A nanobody against BrxF

The target is the BREX-3 system P-loop-containing protein BrxF from Methylophaga sp., possibly one domain of it: MSVLISQPKNIKKELIKSLESGSLRASNLILLAVKETEYQLLATQDNSNNIINLSKDIAGKLLGMSNKERKDNVPKLLASLVEECEGICWLNRIALLFEESLEIDPLKLLKKAARKKPLVVFWSGDIDAFSLSYSKPGRPDYKSYNLSELQDVQVITTYIQGVNE

The starting binder is a nanobody of 120 residues: EVQLAESGGGLVEPGGSLRLSCAASGRTSSIFSMGWGRQAPGKQRELVATIKSSGSTNYVDSVKGRFTISRDNAKNTVYLQMNSLKPEDTAVYYCNAIVRRNNYFKYISWGQGTQVTVSS

Here is the predicted structure of the unmutated complex.
């Protein structure tokens, strides 16, 4: 199953189970649609040296780059940061990936980055019973993914909009 | 597992009404909530209405007062009564269920959809 709904106290158990079964997927990408404090606790308890704040960690390297240079380099910079992780990579602050000027599919990029190492991503966007989305319809950074059609991604969430659990 | 089958879609004129049905089969005693979503041509799939096993309901603002979600527990079927239909309600309508896997986790099951077309 690609989408699991968990109570906060059980996130770690399901995360470990999903990571252990990762060899059954083409990539080991896990999206955590949870409170940021829940994500941060799990990440620091595992290995704080493997926490990647994407916006912060690459901001200086992007300075002065054109949009074309950013399109070419953001994927390489992400891959390099993930390669430096010893074990699970913990990624947050991914808003950059949704910038219209990059002309990339953020989920496709994240799946590619998770091919060799487990990648756990804090999902700060929205989730309801049908879709996983970032930003709002009509905005240039808007993206929506149909949950029933996700492949090679595990979503773990503590909430579903409109269902209150 | 739980399987969902939608029915009741069709062609209707503006101002008309339709009732959609979603029949659940399999481990139906494990269902926590059911709901309806829709996807209009060229648009992203959106939530429309939900109903919990408690009977509690929620609606997206664009359908409040026009659509009613209800449940027949004896038939394990959820309905969406759609009144005062508008051309912008044209979409494929999908059923979903949130299902208990065990005491700790739930998962989501989706139907294949039924087409609703509102046009003069």
């Amino acid at each position: 199953m690609s989408v699991l709904i968990s109570q906060p106290k059980n996130i770690k158990k399901e995360l470990i189970k999903s990571l252990e079964s990762g060899s059954l997927r083409a990539s080991n990408l896990i999206l955590l649609a949870v409170k940021e404090t829940e994500y941060q606790l799990l990440a620091t308890q595992d290995n704080s040296n493997n926490i990647i704040n994407l916006s912060k960690d690459i901001a200086g390297k992007l300075l002065g780059m054109s949009n074309k240079e950013r399109k070419d380099n953001v994927p390489k910079l992400l891959a390099s940061l993930v390669e430096e992780c010893e074990g699970i990579c913990w990624l947050n602050r991914i808003a950059l990936l949704f910038e219209e000027s990059l002309e990339i599919d953020p989920l496709k990029l994240l799946k590619k980055a998770a091919r060799k190492k487990p990648l756990v991503v804090f999902w700060s966007g929205d989730i309801d019973a049908f879709s996983l989305s970032y930003s709002k319809p009509g905005r240039p950074d808007y993206k929506s993914y149909n949950l029933s059609e996700l492949q090679d991604v595990q979503v773990i969430t503590t909430y579903i909009q409109g269902v209150n659990e | 597992e739980v399987q969902l089958a939608e029915s009741g879609g069709g062609l209707v004129e503006p101002g008309g009404s339709l009732r959609l049905s979603c029949a659940a089969s399999g481990r139906t005693s494990s269902i926590f909530s059911m709901g309806w979503g829709r996807q209009a041509p060229g648009k992203q799939r959106e939530l429309v209405a939900t109903i919990k096993s408690s009977g509690s309901t929620n609606y997206v603002d664009s359908v409040k007062g026009r659509f009613t979600i209800s449940r027949d527990n004896a038939k394990n079927t959820v309905y969406l009564q759609m009144n005062s239909l508008k051309p912008e309600d044209t979409a494929v309508y999908y059923c979903n269920a949130i299902v208990r896997r065990n005491n700790y986790f739930k998962y989501i099951s989706w139907g294949q959809g039924t087409q609703v077309t509102v046009s003069s």

Numbering is sequential along each chain, not by an antibody scheme. The site on the target combines an N-terminal strand (V3 to S6), a helix bearing N10, E14 and K17, and loops around F130, S148 and V163. The binder's CDR3 follows the strand and reaches the helix, its framework gathers around target F130, and its CDR1 and CDR2 meet the C-terminal tail. All structures and outcomes here are computed, not measured, with each sequence change judged by how a prediction rates the interface. Every step modifies the incumbent, the best design so far, and is compared with it.

Step 1. F105P, in CDR3, leaves the modelled interface about level, and the starting design remains the incumbent. The phenylalanine lies against target S6, N10 and E14, whereas proline touches L4 and E14. The aromatic ring appears dispensable on this largely polar patch.

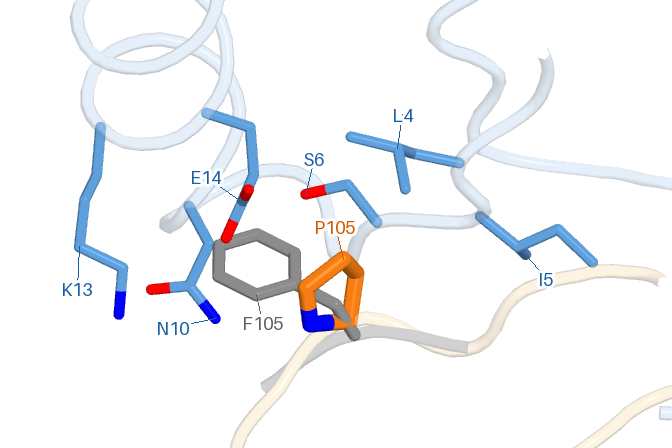
F105P near target L4, S6, N10 and E14, with the old side chain gray, the new one orange and target residues blue. Each close-up shows one of several predicted models, with close polar atoms joined by dashes; the description keeps to bonds found in a majority of the models.

Step 2. N96R, at the base of CDR3, is strongly disfavored by the calculation and is dropped. The asparagine rests against target F130, among the framework residues that surround that ring. With arginine, no reliable pose emerges, so one can only infer that a long, charged side chain is hard to accommodate here.

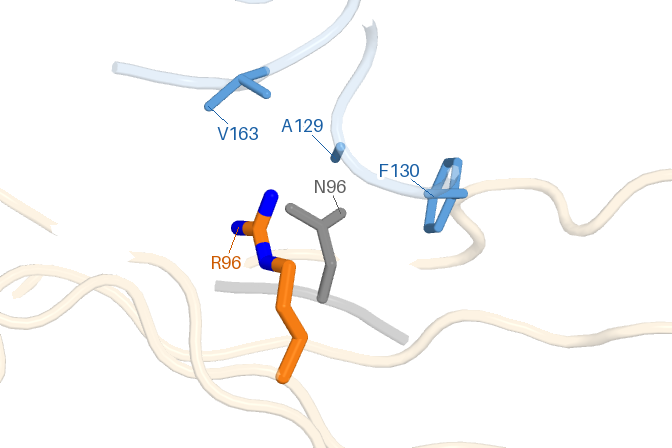
N96R with target A129, F130 and V163.

Step 3. With F105S the modelled interface improves, and the variant becomes the incumbent. Serine gives up the ring's packing and forms a hydrogen bond to target E14, while binder R101 gains contact with target M1 and L4. A hydroxyl plausibly suits the carboxylate better than either phenylalanine or proline does.

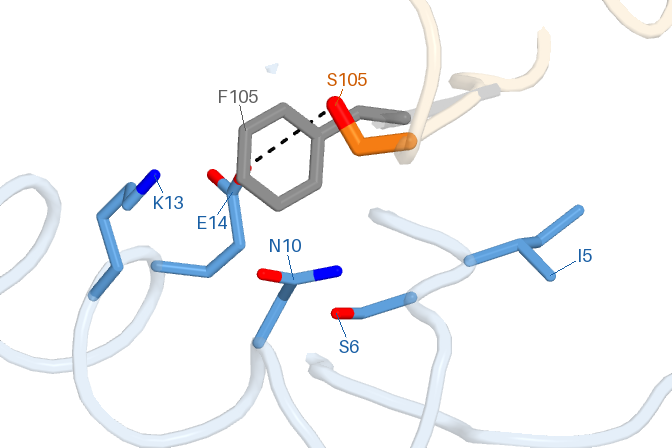
F105S with target S6, N10 and E14.

Step 4. Y104E, in CDR3, makes little difference to the calculation and is not kept. The tyrosine packs against target N10 and K13 and shares a main-chain hydrogen bond with Q7. Glutamate exchanges these for a salt bridge to target K13, apparently an even trade.

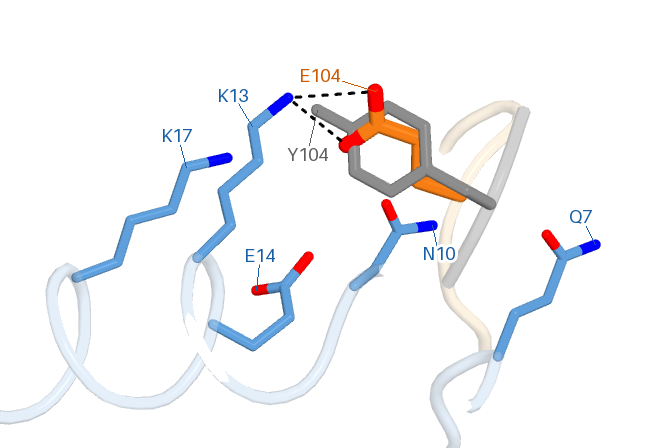
Y104E with target Q7, N10 and K13.

Step 5. T50L in CDR2 and R101V in CDR3 are together disfavored, and neither is retained. Leucine touches target G162 and V163 but cannot supply threonine's hydrogen bond to the G162 backbone. Valine makes no lasting contact, forfeiting arginine's salt bridge to target E14 and its packing against M1 and L4, though also removing a positive charge near K17. Either substitution could account for the decline.

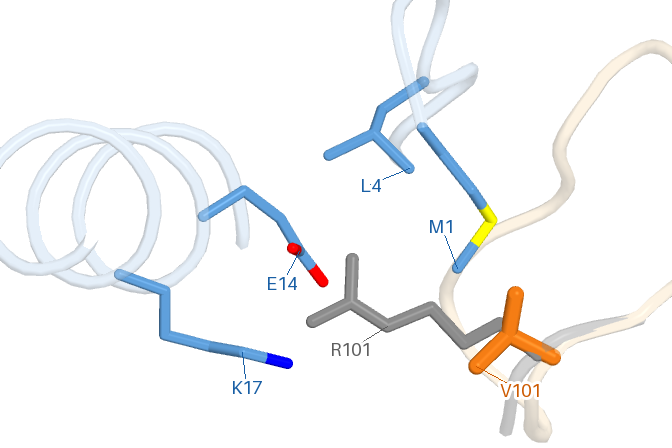
R101V with target M1, L4, E14 and K17.

Step 6. The calculation is indifferent to N58P, in CDR2, so the incumbent stands. Asparagine donates a hydrogen bond to the backbone of target G162, which proline only grazes. That bond seems to contribute little, or its loss is offset by new contact between binder K52 and target V163.

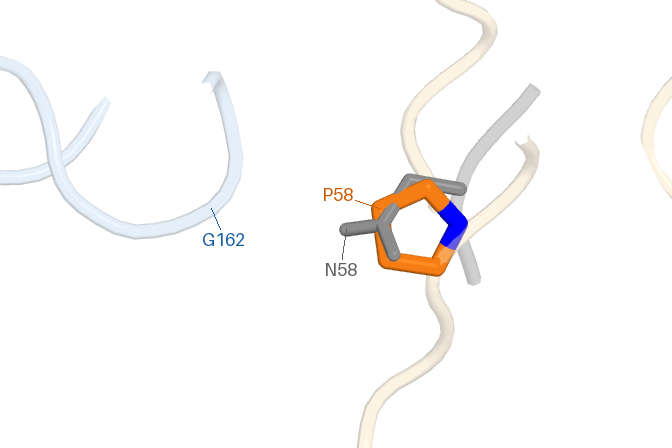
N58P beside target G162.

Step 7. Under S33G, in CDR1, the modelled interface deteriorates, and serine stays. It only brushes target V163, and glycine has no persistent contact. So small a loss hardly explains the result, although added flexibility in the loop might.

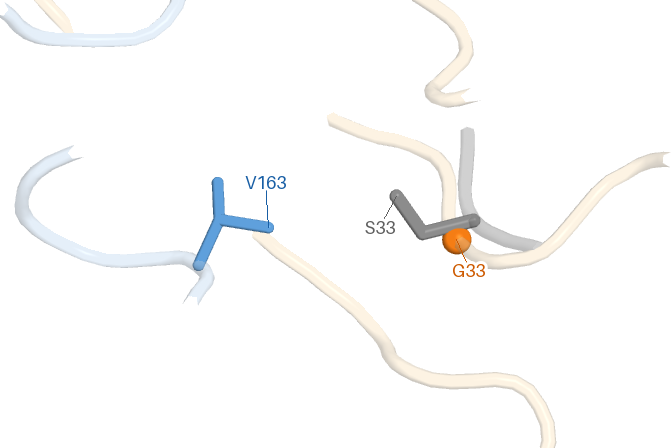
S33G beside target V163.

Step 8. N96R combined with S105G is heavily disfavored and is discarded. The pair replaces a neighbor of target F130 and removes the hydroxyl that bonds to E14, and the complex can no longer be placed with confidence. Since N96R causes a similar collapse alone, nothing separate can be concluded about glycine.

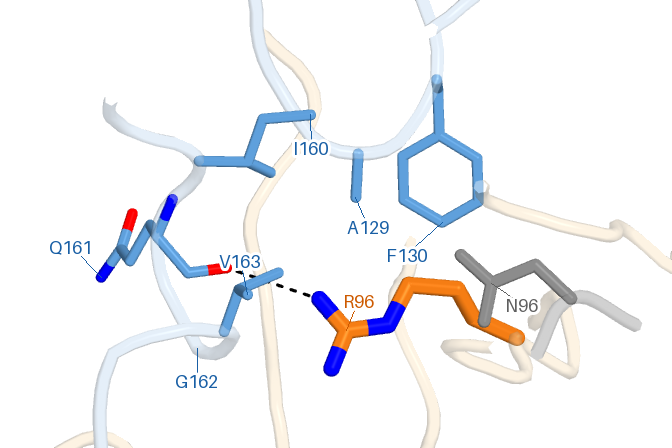
N96R with target A129, F130 and I160 to V163.

Step 9. N103T, in CDR3, is neutral in the calculation and is not adopted. Both residues make only glancing contact with target Q7, while neighboring binder Y104 shifts from target K13 to K9. Exchanging small polar side chains at this margin seems to matter little.

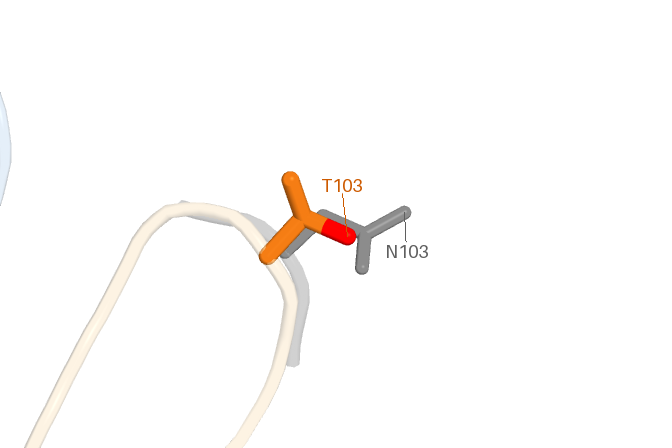
N103T, with no target residue close enough to be drawn.

Step 10. With N96L and S105F, the modelled interface deteriorates sharply, and the incumbent is unchanged. No dependable pose remains to inspect. Restoring F105 undoes the gain of step 3, but the starting design docks with that residue, so suspicion falls mainly on leucine. Although hydrophobic and close to asparagine in size, it is apparently no replacement beside target F130.

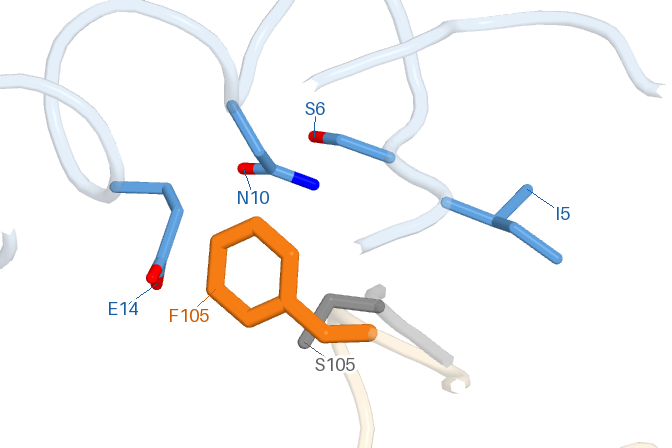
S105F with target I5, S6, N10 and E14.

Step 11. I98P, in CDR3, is strongly disfavored and is set aside. Isoleucine spans target I5 and V163, linking the strand to the tail, whereas the proline variant has no trustworthy pose. Proline may both shorten this hydrophobic contact and distort the backbone leading into the loop.

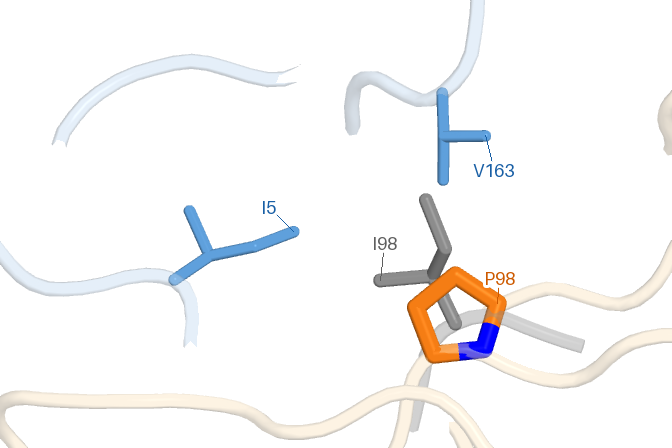
I98P with target I5 and V163.

Step 12. The calculation favors K106S, in CDR3, which joins S105 in a new incumbent. Lysine and serine both pack against target I5 and form a main-chain hydrogen bond with it. Lysine's salt bridge to target E165, seen in the starting design, is already absent before this step. Elsewhere, binder I98 gains contact with target I160, and binder I108 with A129. Shedding a long, unpaired side chain may let the loop settle more closely.

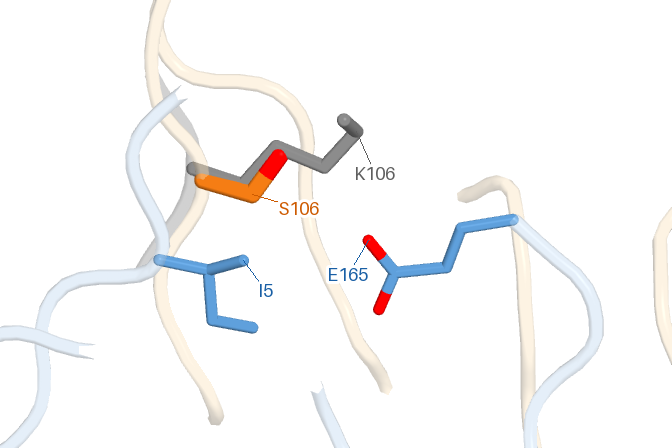
K106S with target I5 and E165.

Step 13. Y104S and I108W, both in CDR3, make the modelled interface deteriorate severely and are not carried forward. The tyrosine lies against target N10, and the isoleucine sits among V3, I5 and A129; the variant yields no credible pose. Step 4 shows that the tyrosine can be replaced, so crowding by tryptophan is the likelier cause, though neither substitution is tested alone.

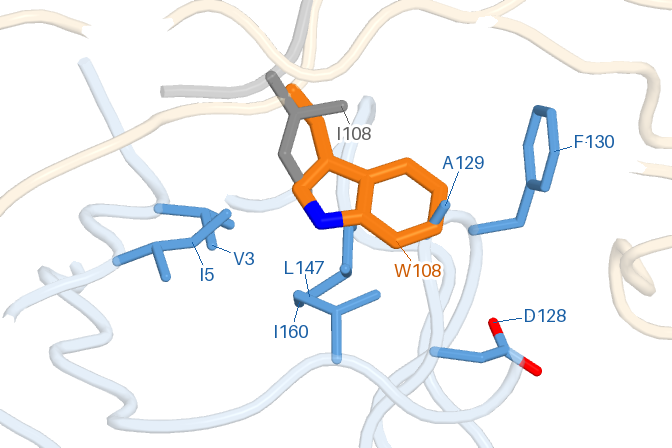
I108W, laid onto the earlier design's pose, with target V3, I5, A129 and F130.

Step 14. I98F is strongly disfavored, and isoleucine remains. The ring keeps the contacts with target I5, I160 and V163 and extends to A129. However, binder I108 loses its own contact with A129, and binder T50 its hydrogen bond to target G162. The larger side chain seems to gain its packing by displacing other parts of the interface.

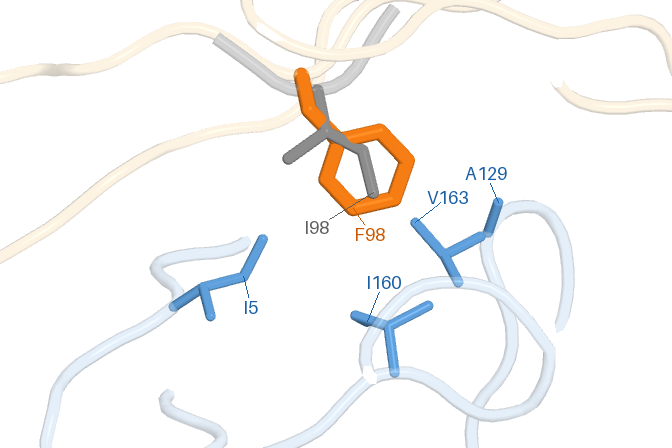
I98F with target I5, A129, I160 and V163.

Step 15. S33T is disfavored by the calculation and is not kept. Threonine makes fuller contact with target V163 than serine does, but binder I98 loses touch with target I160. With glycine also disfavored, the position appears sensitive to a change of size in either direction.

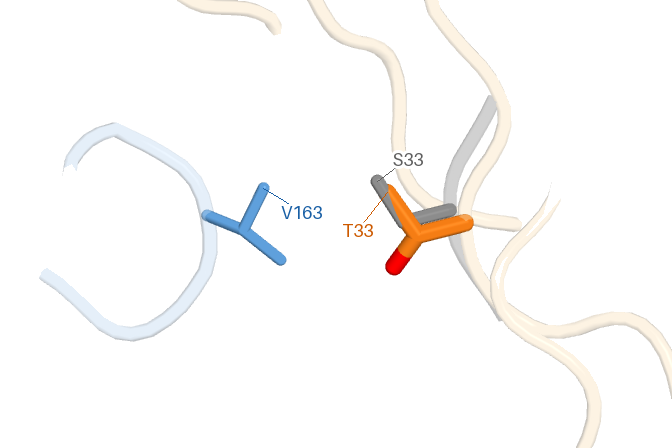
S33T beside target V163.

Step 16. After S56W, in CDR2, the modelled interface is essentially unchanged, and the incumbent holds. Neither residue engages the target steadily, so the added bulk probably finds no partner. Binder I98 again loses target I160, which suggests that this loss alone does not explain step 15.

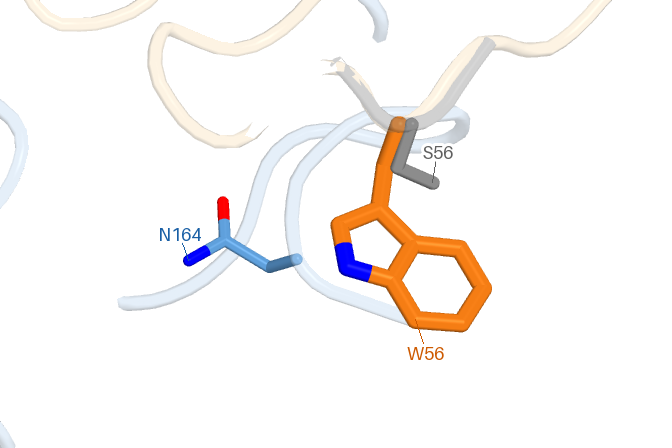
S56W near target N164.

Step 17. With N103E and S105T, the modelled interface improves, and both enter the incumbent. Position 103 goes from grazing target Q7 to hydrogen bonding with it through the binder's backbone, with no salt bridge involved. S105, by now only lightly touching target I5 and E14, gives way to a threonine that packs against L4, S6 and E14, while binder I108 loses target V3. Threonine retains a hydroxyl and its branching suits an extended chain, but the gain cannot be assigned to either substitution alone.

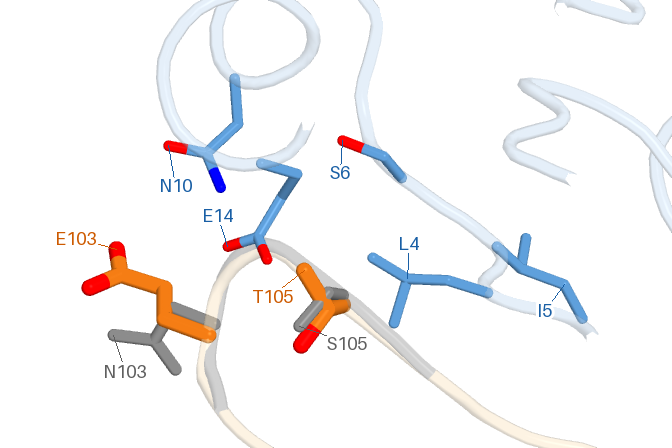
S105T and N103E with target L4, S6, N10 and E14.

Step 18. F32Q in CDR1, paired with I98F, is heavily disfavored, and the incumbent stays. Glutamine loses the packing of F32 against target V163, and F98 reaches target A129 but leaves V163. The hydrogen bonds from binder T50 and K52 to the backbone of the target's tail also disappear. I98F is strongly disfavored alone, so the cost of F32Q is uncertain.

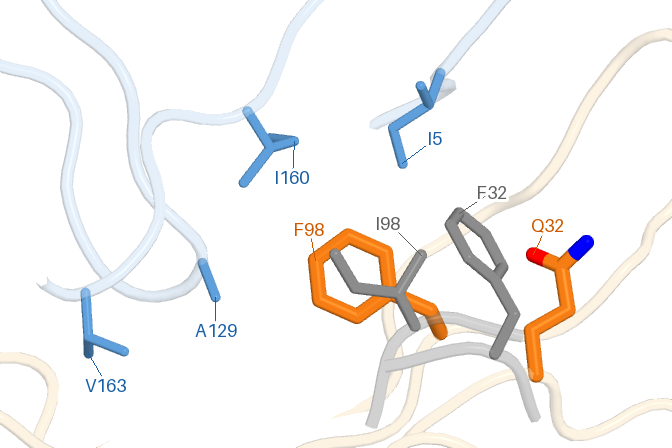
I98F and F32Q with target I5, A129, I160 and V163.

The best design overall is that of step 17, which differs from the start by N103E, F105T and K106S. The calculation favors it by a wide margin and models its interface with confidence, although actual binding is untested.

Its sequence is: EVQLAESGGGLVEPGGSLRLSCAASGRTSSIFSMGWGRQAPGKQRELVATIKSSGSTNYVDSVKGRFTISRDNAKNTVYLQMNSLKPEDTAVYYCNAIVRRNEYTSYISWGQGTQVTVSS

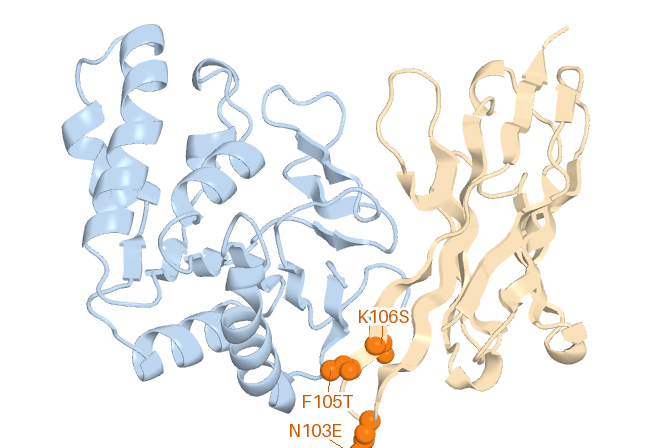
The final complex, with the target pale blue, the binder pale orange and the side chains that differ from the start as orange spheres.

For this target, the predictions favor a closely fitted core. Binder N96 lies against target F130, alongside framework R45, L47, Y94 and W110, which are never varied here. Binder I98 and I108 provide branched aliphatic packing around target I5. Arginine at 96 and proline or phenylalanine at 98 are to be avoided, as probably are leucine at 96 and tryptophan at 108.

Along the target's N-terminal strand, the predictions favor small hydroxyl-bearing residues at binder 105 and 106, with main-chain hydrogen bonds from 104 and 106 to target Q7 and I5. Glutamate at 103 is favored in company with T105. Serine is preferred at binder 33. It is also prudent to keep binder F32 against target V163, T50 bonded to G162 and R101 paired with E14, though each is tested only jointly. Binder positions 56, 58 and 104 tolerate the single substitutions tried, without predicted benefit.